# Mutating a nanobody against an Actinomycetes transposase

The target is a transposase IS116/IS110/IS902 C-terminal domain-containing protein from Actinomycetes.

Target sequence: MATATTYTLRRLAQRIQALTTEARELEQQITAVLDAHAPQLLQRHGIGPDSAAALLISAGDNPDRMNSEPSFAALCGVSPIEASSGKTRRRRLNRGGDRRANAALYRIALTRSRCDQRTRDYLDRRTAQGLTRREAIRCVKRYIAREIYHLIQQLDLVTQPPATA

Starting nanobody, numbered sequentially: QVQLQESGGGLEQPGGSLRLSCATSGVTGSIYIMGWYRQAPGKQRELVATFYSSGSALYADFVEGRFTISRDNAKNTVYLQMNGLRPEDTAVYYCHALIDNEEEFYLDSYWGQGTQVTVSS

Structure prediction before any mutation:
Amino acid sequence: MATATTYTLRRLAQRIQALTTEARELEQQITAVLDAHAPQLLQRHGIGPDSAAALLISAGDNPDRMNSEPSFAALCGVSPIEASSGKTRRRRLNRGGDRRANAALYRIALTRSRCDQRTRDYLDRRTAQGLTRREAIRCVKRYIAREIYHLIQQLDLVTQPPATA
Amino acid sequence: QVQLQESGGGLEQPGGSLRLSCATSGVTGSIYIMGWYRQAPGKQRELVATFYSSGSALYADFVEGRFTISRDNAKNTVYLQMNGLRPEDTAVYYCHALIDNEEEFYLDSYWGQGTQVTVSS
């Protein structure tokens, strides 16, 4: 019993280490691609390579949802209509939101709520005004979705020397 | 109420120059991004150049060094200096501002009415 449990725990730890190394290598590759093609995205607080990749993949898989800020917000599950209507949560989620994109926004919001004073001040103010923390976080996620939407529009932009003429 | 007013469009020869201006008024928050888009007949609106609050400027590949975006903070005005104009630059040029509404914690997008640029061959 104890020997088999110890062996199993050792094998799991070895698998976790191997997967962690593989994840780190992939993150470095994603970071290199993002630094070359979309550096402005990684410059924002809380937007790491994993979150950026998830949002870019969602946008790339749903080009018809990138025609407006509201369409992208709906793709990410943070539409204002969902907050104001009182309709069931199942209807909002079942309308084709991308759960990976929503999770990426949540991770960014959590990082900012820990590390960004402006985000903390907003959350404190809104909860003092009667919002739940969940509702206030949803507002932060919506801000991030609009930010990401506009940054994605700039993926193919480049810097130029001022005197090329 | 936030308003964006473009000016400086017109008719020009290939190789010529125009300077577009976009004046902002009624801003109560901070400007996060300002930029220029263009839309030719029958085509979708496309981003030309962007100016971040950090002072960084980025350009579409088709600009090929011919345009320069700049800002005069004292006048709340963004400029697009367009040199080496080509017939394919013919379009309506729109100013865009992304403004951070601090009280609502919300980024609002505002557009000008557009200014026509025509480059005749």

All structures and binding effects here are computed, and none has been measured in an experiment.

## Candidate 1: A57→R + L107→I

In the nanobody, A57 of CDR2 grazes target V158 and T159. L107 of CDR3 rests against target Y143, R146 and E147, and its backbone hydrogen-bonds to R146.

The variant is predicted to associate less readily than the starting design, which remains the current lead. It has no reliable bound position, so we cannot tell whether the bulky arginine or the differently branched isoleucine is responsible.

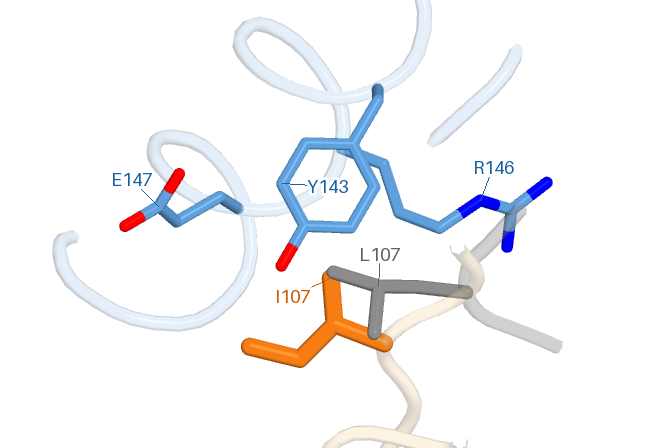
L107→I beside target Y143, R146 and E147, with the old side chain gray, the new one orange and target residues blue. The close-ups each come from a single predicted structure, whose polar contacts are dashed; the text follows the consensus of the predictions, so the two can differ.

## Candidate 2: E102→D + L107→V

Both mutations shorten CDR3 side chains. E102 only brushes target R118 and R125, while L107 lies on the target helix carrying Y143.

As modeled, the pair appears to impair binding severely. No dependable contacts emerge, but valine may be too short to fill leucine's place.

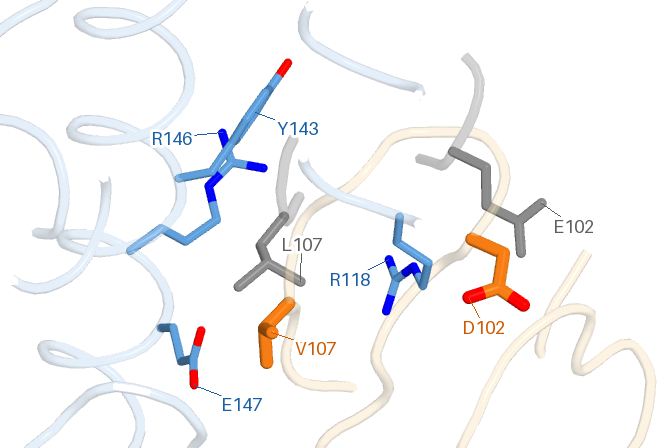
L107→V + E102→D with target R118, Y143, R146 and E147.

## Candidate 3: S54→N + Y106→T

S54 in CDR2 has no consistent partner. Y106 in CDR3 leans on target R146 and hydrogen-bonds to it.

With these mutations, the starting design is predicted to be outperformed, and the candidate becomes the current lead. N54 skims target Q43, T106 skims target Y143 and R146, and L107 loses its backbone bond to R146. These contacts do not explain the gain, though they suggest the tyrosine is dispensable.

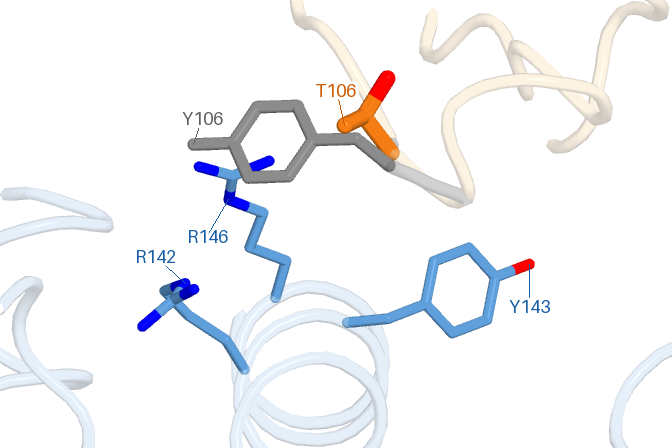
Y106→T near target R142, Y143 and R146.

## Candidate 4: D100→Y + E102→Y

Two CDR3 acids become aromatic. D100 forms a salt bridge with target R118 and both touches and hydrogen-bonds to target Y143. In the current lead, E102 rests against R118.

The computed verdict is strongly destabilizing for binding, and the complex is too uncertain to read. Replacing negative charges with large rings beside a positive arginine is a plausible cause.

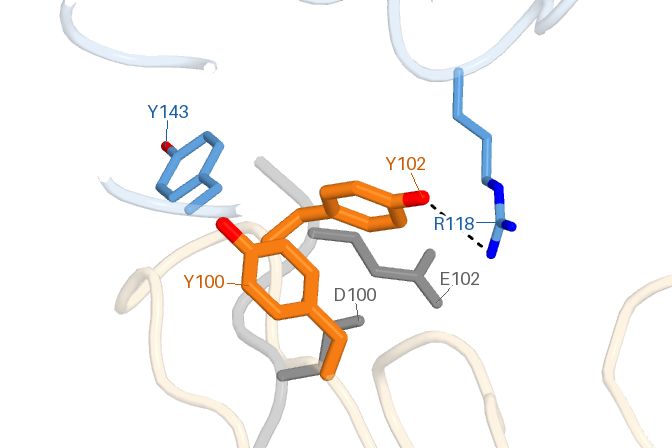
D100→Y + E102→Y with target R118 and Y143.

## Candidate 5: A57→T + T106→S

Both nanobody residues make only glancing contact, A57 with target V158 and T159, and T106 with target Y143 and R146.

The mutations leave the predicted hold looser than the current lead's. S106 keeps its light contacts, T57 now grazes target Q40, and nanobody S56 hydrogen-bonds to Q40. However, nanobody L58 loses its packing against target L157 and T159, and nanobody Y59 loses its backbone bond with target V158. Releasing that target loop probably costs more than the new bond returns.

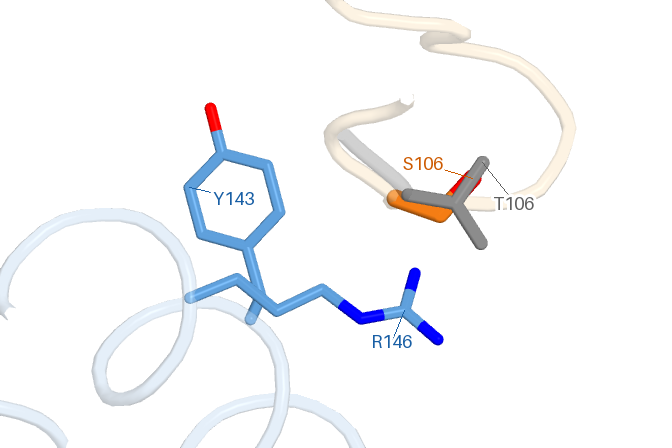
T106→S near target Y143 and R146.

## Candidate 6: T50→R + L98→R

T50 in CDR2 sits against target Q154 and hydrogen-bonds to it. L98 in CDR3 meets target H150, one helical turn away.

Should both arginines be adopted, the target is expected to be held far more weakly. No trustworthy arrangement results, perhaps because long, charged side chains cannot fit where compact ones meet the helix.

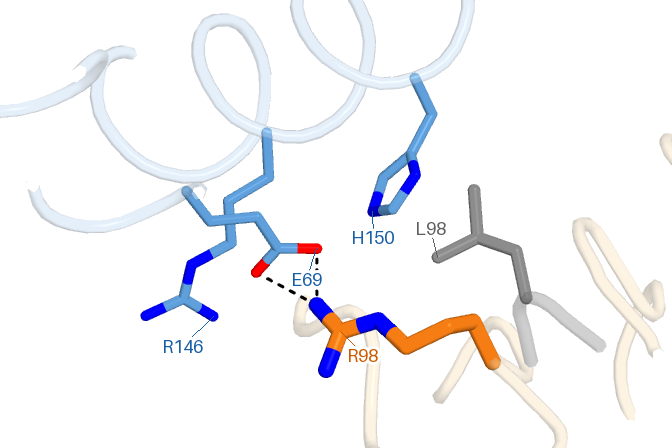
L98→R with target E69, R146 and H150.

## Candidate 7: F105→N + S109→T

In CDR3, F105 nestles among target R118, T119, Y122, V140 and Y143, while S109 just reaches target E69 and H150.

This variant is predicted to associate far less readily than the current lead, and its placement is uncertain. The likelier cause is asparagine, which is small and polar for a site lined with tyrosine rings and a valine.

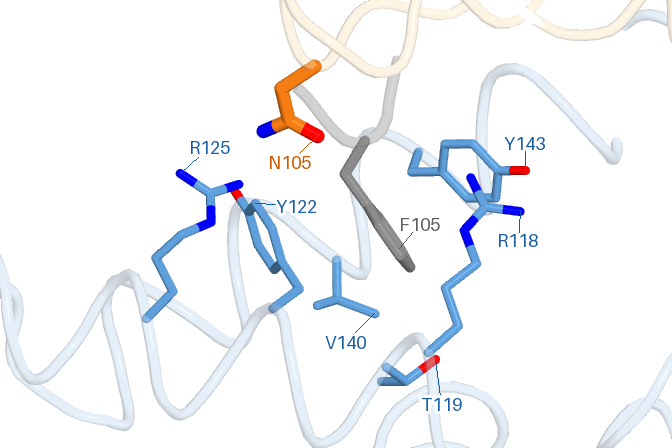
F105→N, laid onto the earlier design's pose, among target R118, T119, Y122, V140 and Y143.

## Candidate 8: Y32→P + F105→L

Y32 in CDR1 lies against target R44 and E147, hydrogen-bonding to both. F105 occupies the site around target Y122 and V140.

The modeled pair appears to impair binding greatly, leaving no clear contacts to inspect. Leucine is at least still hydrophobic, whereas proline cannot replace tyrosine's hydrogen bonds and may distort CDR1.

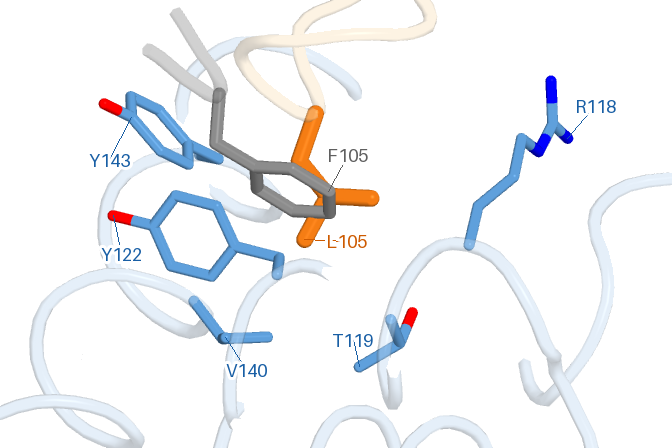
F105→L among target R118, T119, Y122, V140 and Y143.

## Candidate 9: Y32→R + L107→F

Nanobody Y32 spans target R44 and E147, and nanobody L107 covers target Y143, R146 and E147.

If these mutations go ahead, the current lead is predicted to remain much the better binder. The variant finds no convincing fit. Arginine might be repelled by target R44, and phenylalanine might crowd the helix, but the effects cannot be separated.

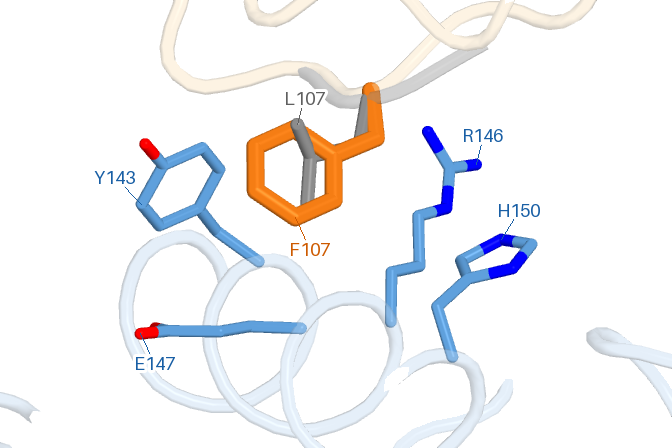
L107→F with target Y143, R146, E147 and H150.

## Candidate 10: H96→Q + D100→W

In CDR3, H96 has slight contact with target H150, while D100 bonds to target R118 and Y143.

The prediction is a large destabilization of binding, with no reliable geometry. As in candidate 4, a ring replaces D100, which strengthens the inference that this spot suits a small acid.

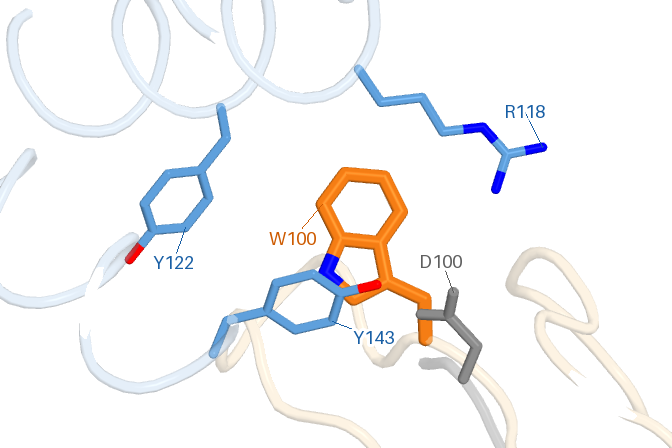
D100→W with target R118, Y122 and Y143.

## Candidate 11: I33→F + S56→I

I33 in CDR1 only skims target H150, L151 and Q154. S56 in CDR2 has no lasting contact.

The pair leaves the computed hold tighter, and both mutations join the current lead. F33 settles against target H150 and Q154, I56 meets target Q43, and the backbone of nanobody E102 gains a hydrogen bond to target R118. The larger hydrophobic side chains seem to close gaps, though either could supply most of the benefit.

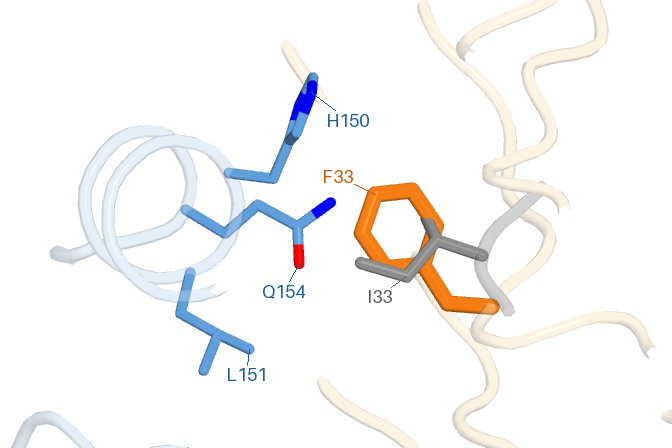
I33→F beside target H150, L151 and Q154.

## Candidate 12: L98→S + L107→Q

Two CDR3 leucines become polar. L98 rests on target H150, and L107 on target Y143, R146 and E147, with its backbone bond to R146 present again in the current lead.

Should this pair be adopted, the predicted grip is far weaker. The new contacts cannot be assigned, but lost nonpolar packing along the helix is a reasonable explanation.

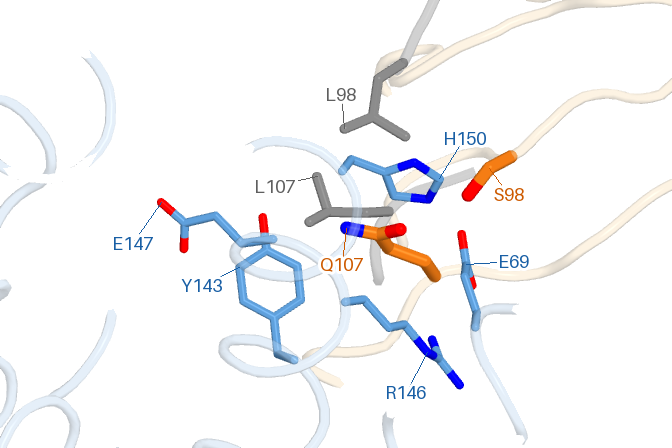
L107→Q + L98→S with target E69, Y143, R146, E147 and H150.

## Candidate 13: Y52→H + S53→D

In the current lead's CDR2, Y52 lies against target Q40 and L151, and S53 just reaches target R44.

The variant is predicted to associate more readily and becomes the current lead. H52 keeps the Q40 contact and hydrogen-bonds to target R44 and Q154, while D53 forms a salt bridge with R44. Elsewhere, framework F67 gains a backbone bond to target Q160, and nanobody F33 loses its packing against Q154. Better polar pairing around R44 probably helps, though neither mutation can take sole credit.

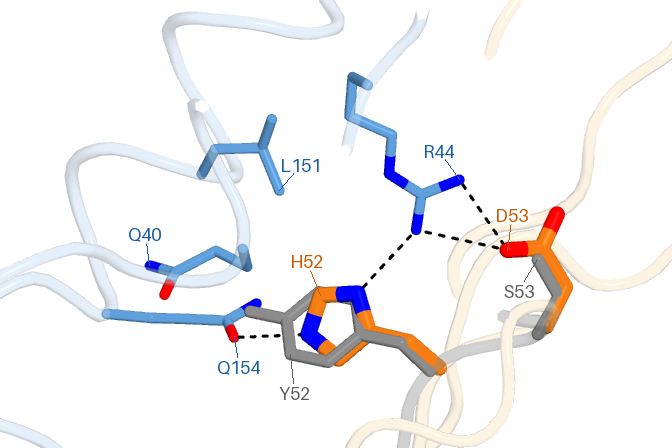
Y52→H + S53→D with target Q40, R44, L151 and Q154.

## Candidate 14: T50→Y + L107→I

Nanobody T50 touches and hydrogen-bonds to target Q154, while L107 sits over target Y143, R146 and E147.

In the model, this combination appears to impair binding heavily. Y50 touches Q154 without the hydrogen bond, and I107 trades packing against R146 for a backbone bond. Nanobody F33 shifts from target H150 to L151, and H52 loses its bond to target R44. A new salt bridge from nanobody D108 to target R146 apparently cannot offset the disturbance. Both candidates carrying I107 fare worse, although neither isolates it.

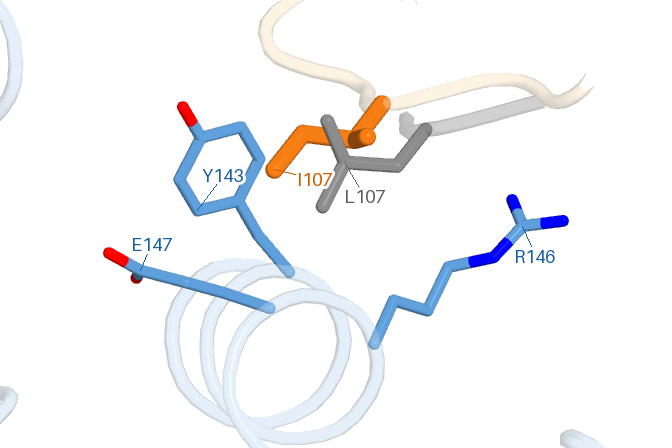
L107→I against target Y143, R146 and E147.

## Candidate 15: E102→D + E103→D

These CDR3 glutamates hydrogen-bond through their backbones, E102 to target R118, which it also leans on, and E103 to target R125.

If both are shortened, the current lead is expected to be roughly matched, so it stays. Both backbone bonds survive, D102 forms a salt bridge with R118, and nanobody F33 regains its packing against target Q154. Backbone bonds plausibly care little about side-chain length. This tolerance also points to L107→V as the likelier problem in candidate 2.

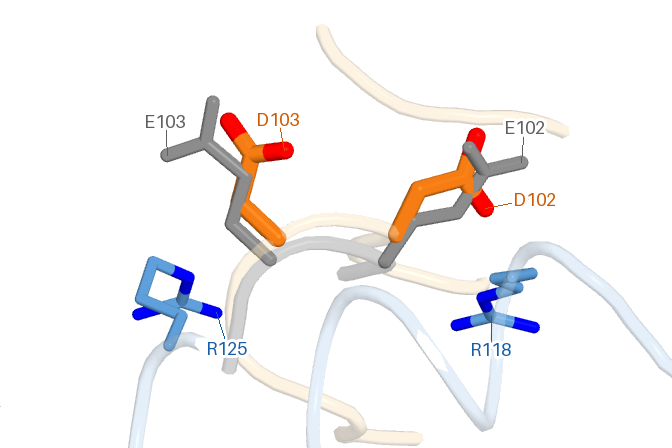
E102→D + E103→D with target R118 and R125.

## Candidate 16: L98→I + S109→K

Both CDR3 residues face target H150, L98 closely and S109 only marginally.

The modeled verdict is sharply destabilizing for binding. I98 still meets H150, and K109 gains a salt bridge with target E69. Yet nanobody Y32 loses its hydrogen bond to target R44, and target Q154 loses both its bond with T50 and its packing with framework L47. The mutations may shift the nanobody enough to spoil contacts elsewhere.

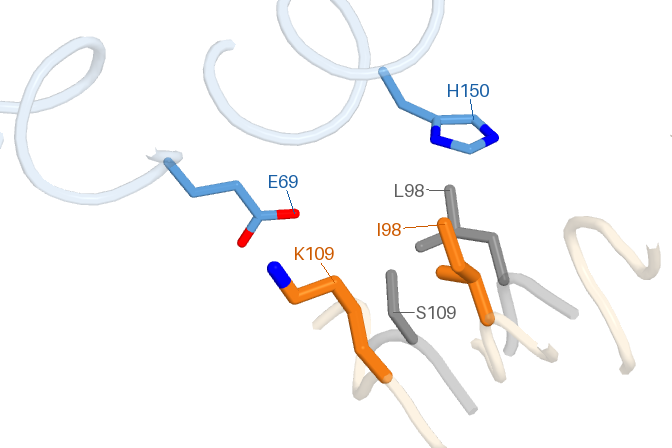
S109→K + L98→I with target E69 and H150.

## Candidate 17: E102→P + F105→L

Nanobody E102 rests on target R118 and bonds to it through the backbone. F105 contacts target R118, T119, Y122, V140 and Y143.

The mutations leave the predicted hold about as it was and are not carried forward. P102 touches R118 without the bond, L105 retains Y122, V140 and Y143, and nanobody F33 again meets target Q154. Leucine seems to preserve the hydrophobic contacts that matter, which suggests that Y32→P drives the loss in candidate 8.

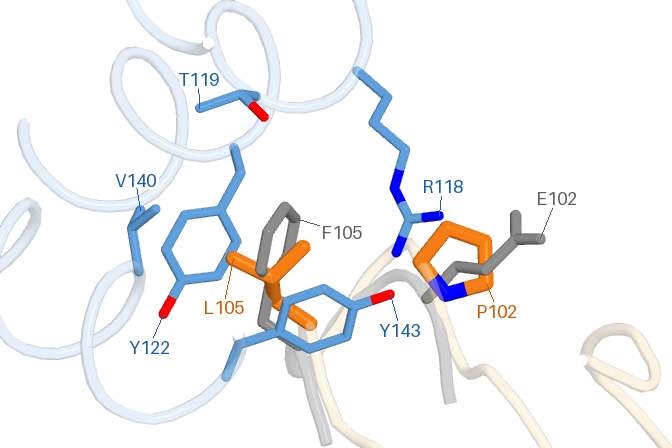
F105→L + E102→P with target R118, T119, Y122, V140 and Y143.

## The final design and what this target wants

Candidate 13 is the best design overall, with far better predicted binding than the start. It carries I33→F + Y52→H + S53→D + S54→N + S56→I + Y106→T.

Final sequence: QVQLQESGGGLEQPGGSLRLSCATSGVTGSIYFMGWYRQAPGKQRELVATFHDNGIALYADFVEGRFTISRDNAKNTVYLQMNGLRPEDTAVYYCHALIDNEEEFTLDSYWGQGTQVTVSS

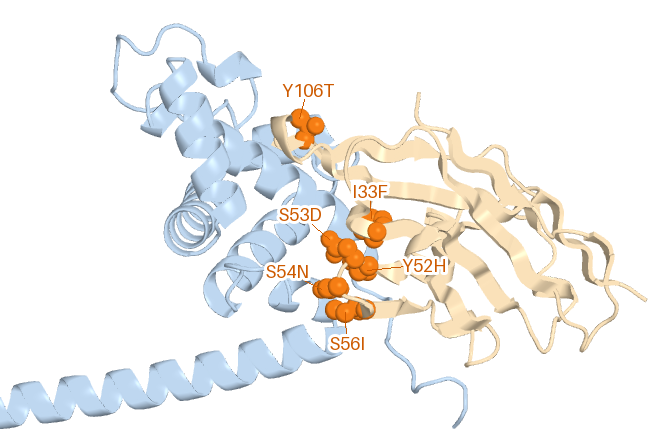
The whole final complex, with the target pale blue, the nanobody pale orange and side chains that differ from the start as orange spheres.

The predictions favor hydrophobic nanobody side chains along the target helix running from V140 to Q154: phenylalanine at 33, leucine at 98 and 107, and phenylalanine or leucine at 105. Nearby, they favor isoleucine at 56 against target Q43, and keeping L58 and the Y59 backbone on the target loop around V158.

They also favor polar partners for the target's R44, R118 and Q154. Nanobody Y32, H52 and D53 surround R44, D100 pairs with R118, and T50 and H52 hydrogen-bond to Q154. Positions 102 and 103 appear more forgiving, and 106 does not need a ring.

Because the mutations come in pairs, advice on single positions is inferred. With that caution, the predictions argue against rings at 100, bulky residues at 50, a small polar residue at 105, and replacing Y32, L98 or L107, even with a close relative of leucine. A new salt bridge or hydrogen bond appears worthwhile only when the established interface largely survives it.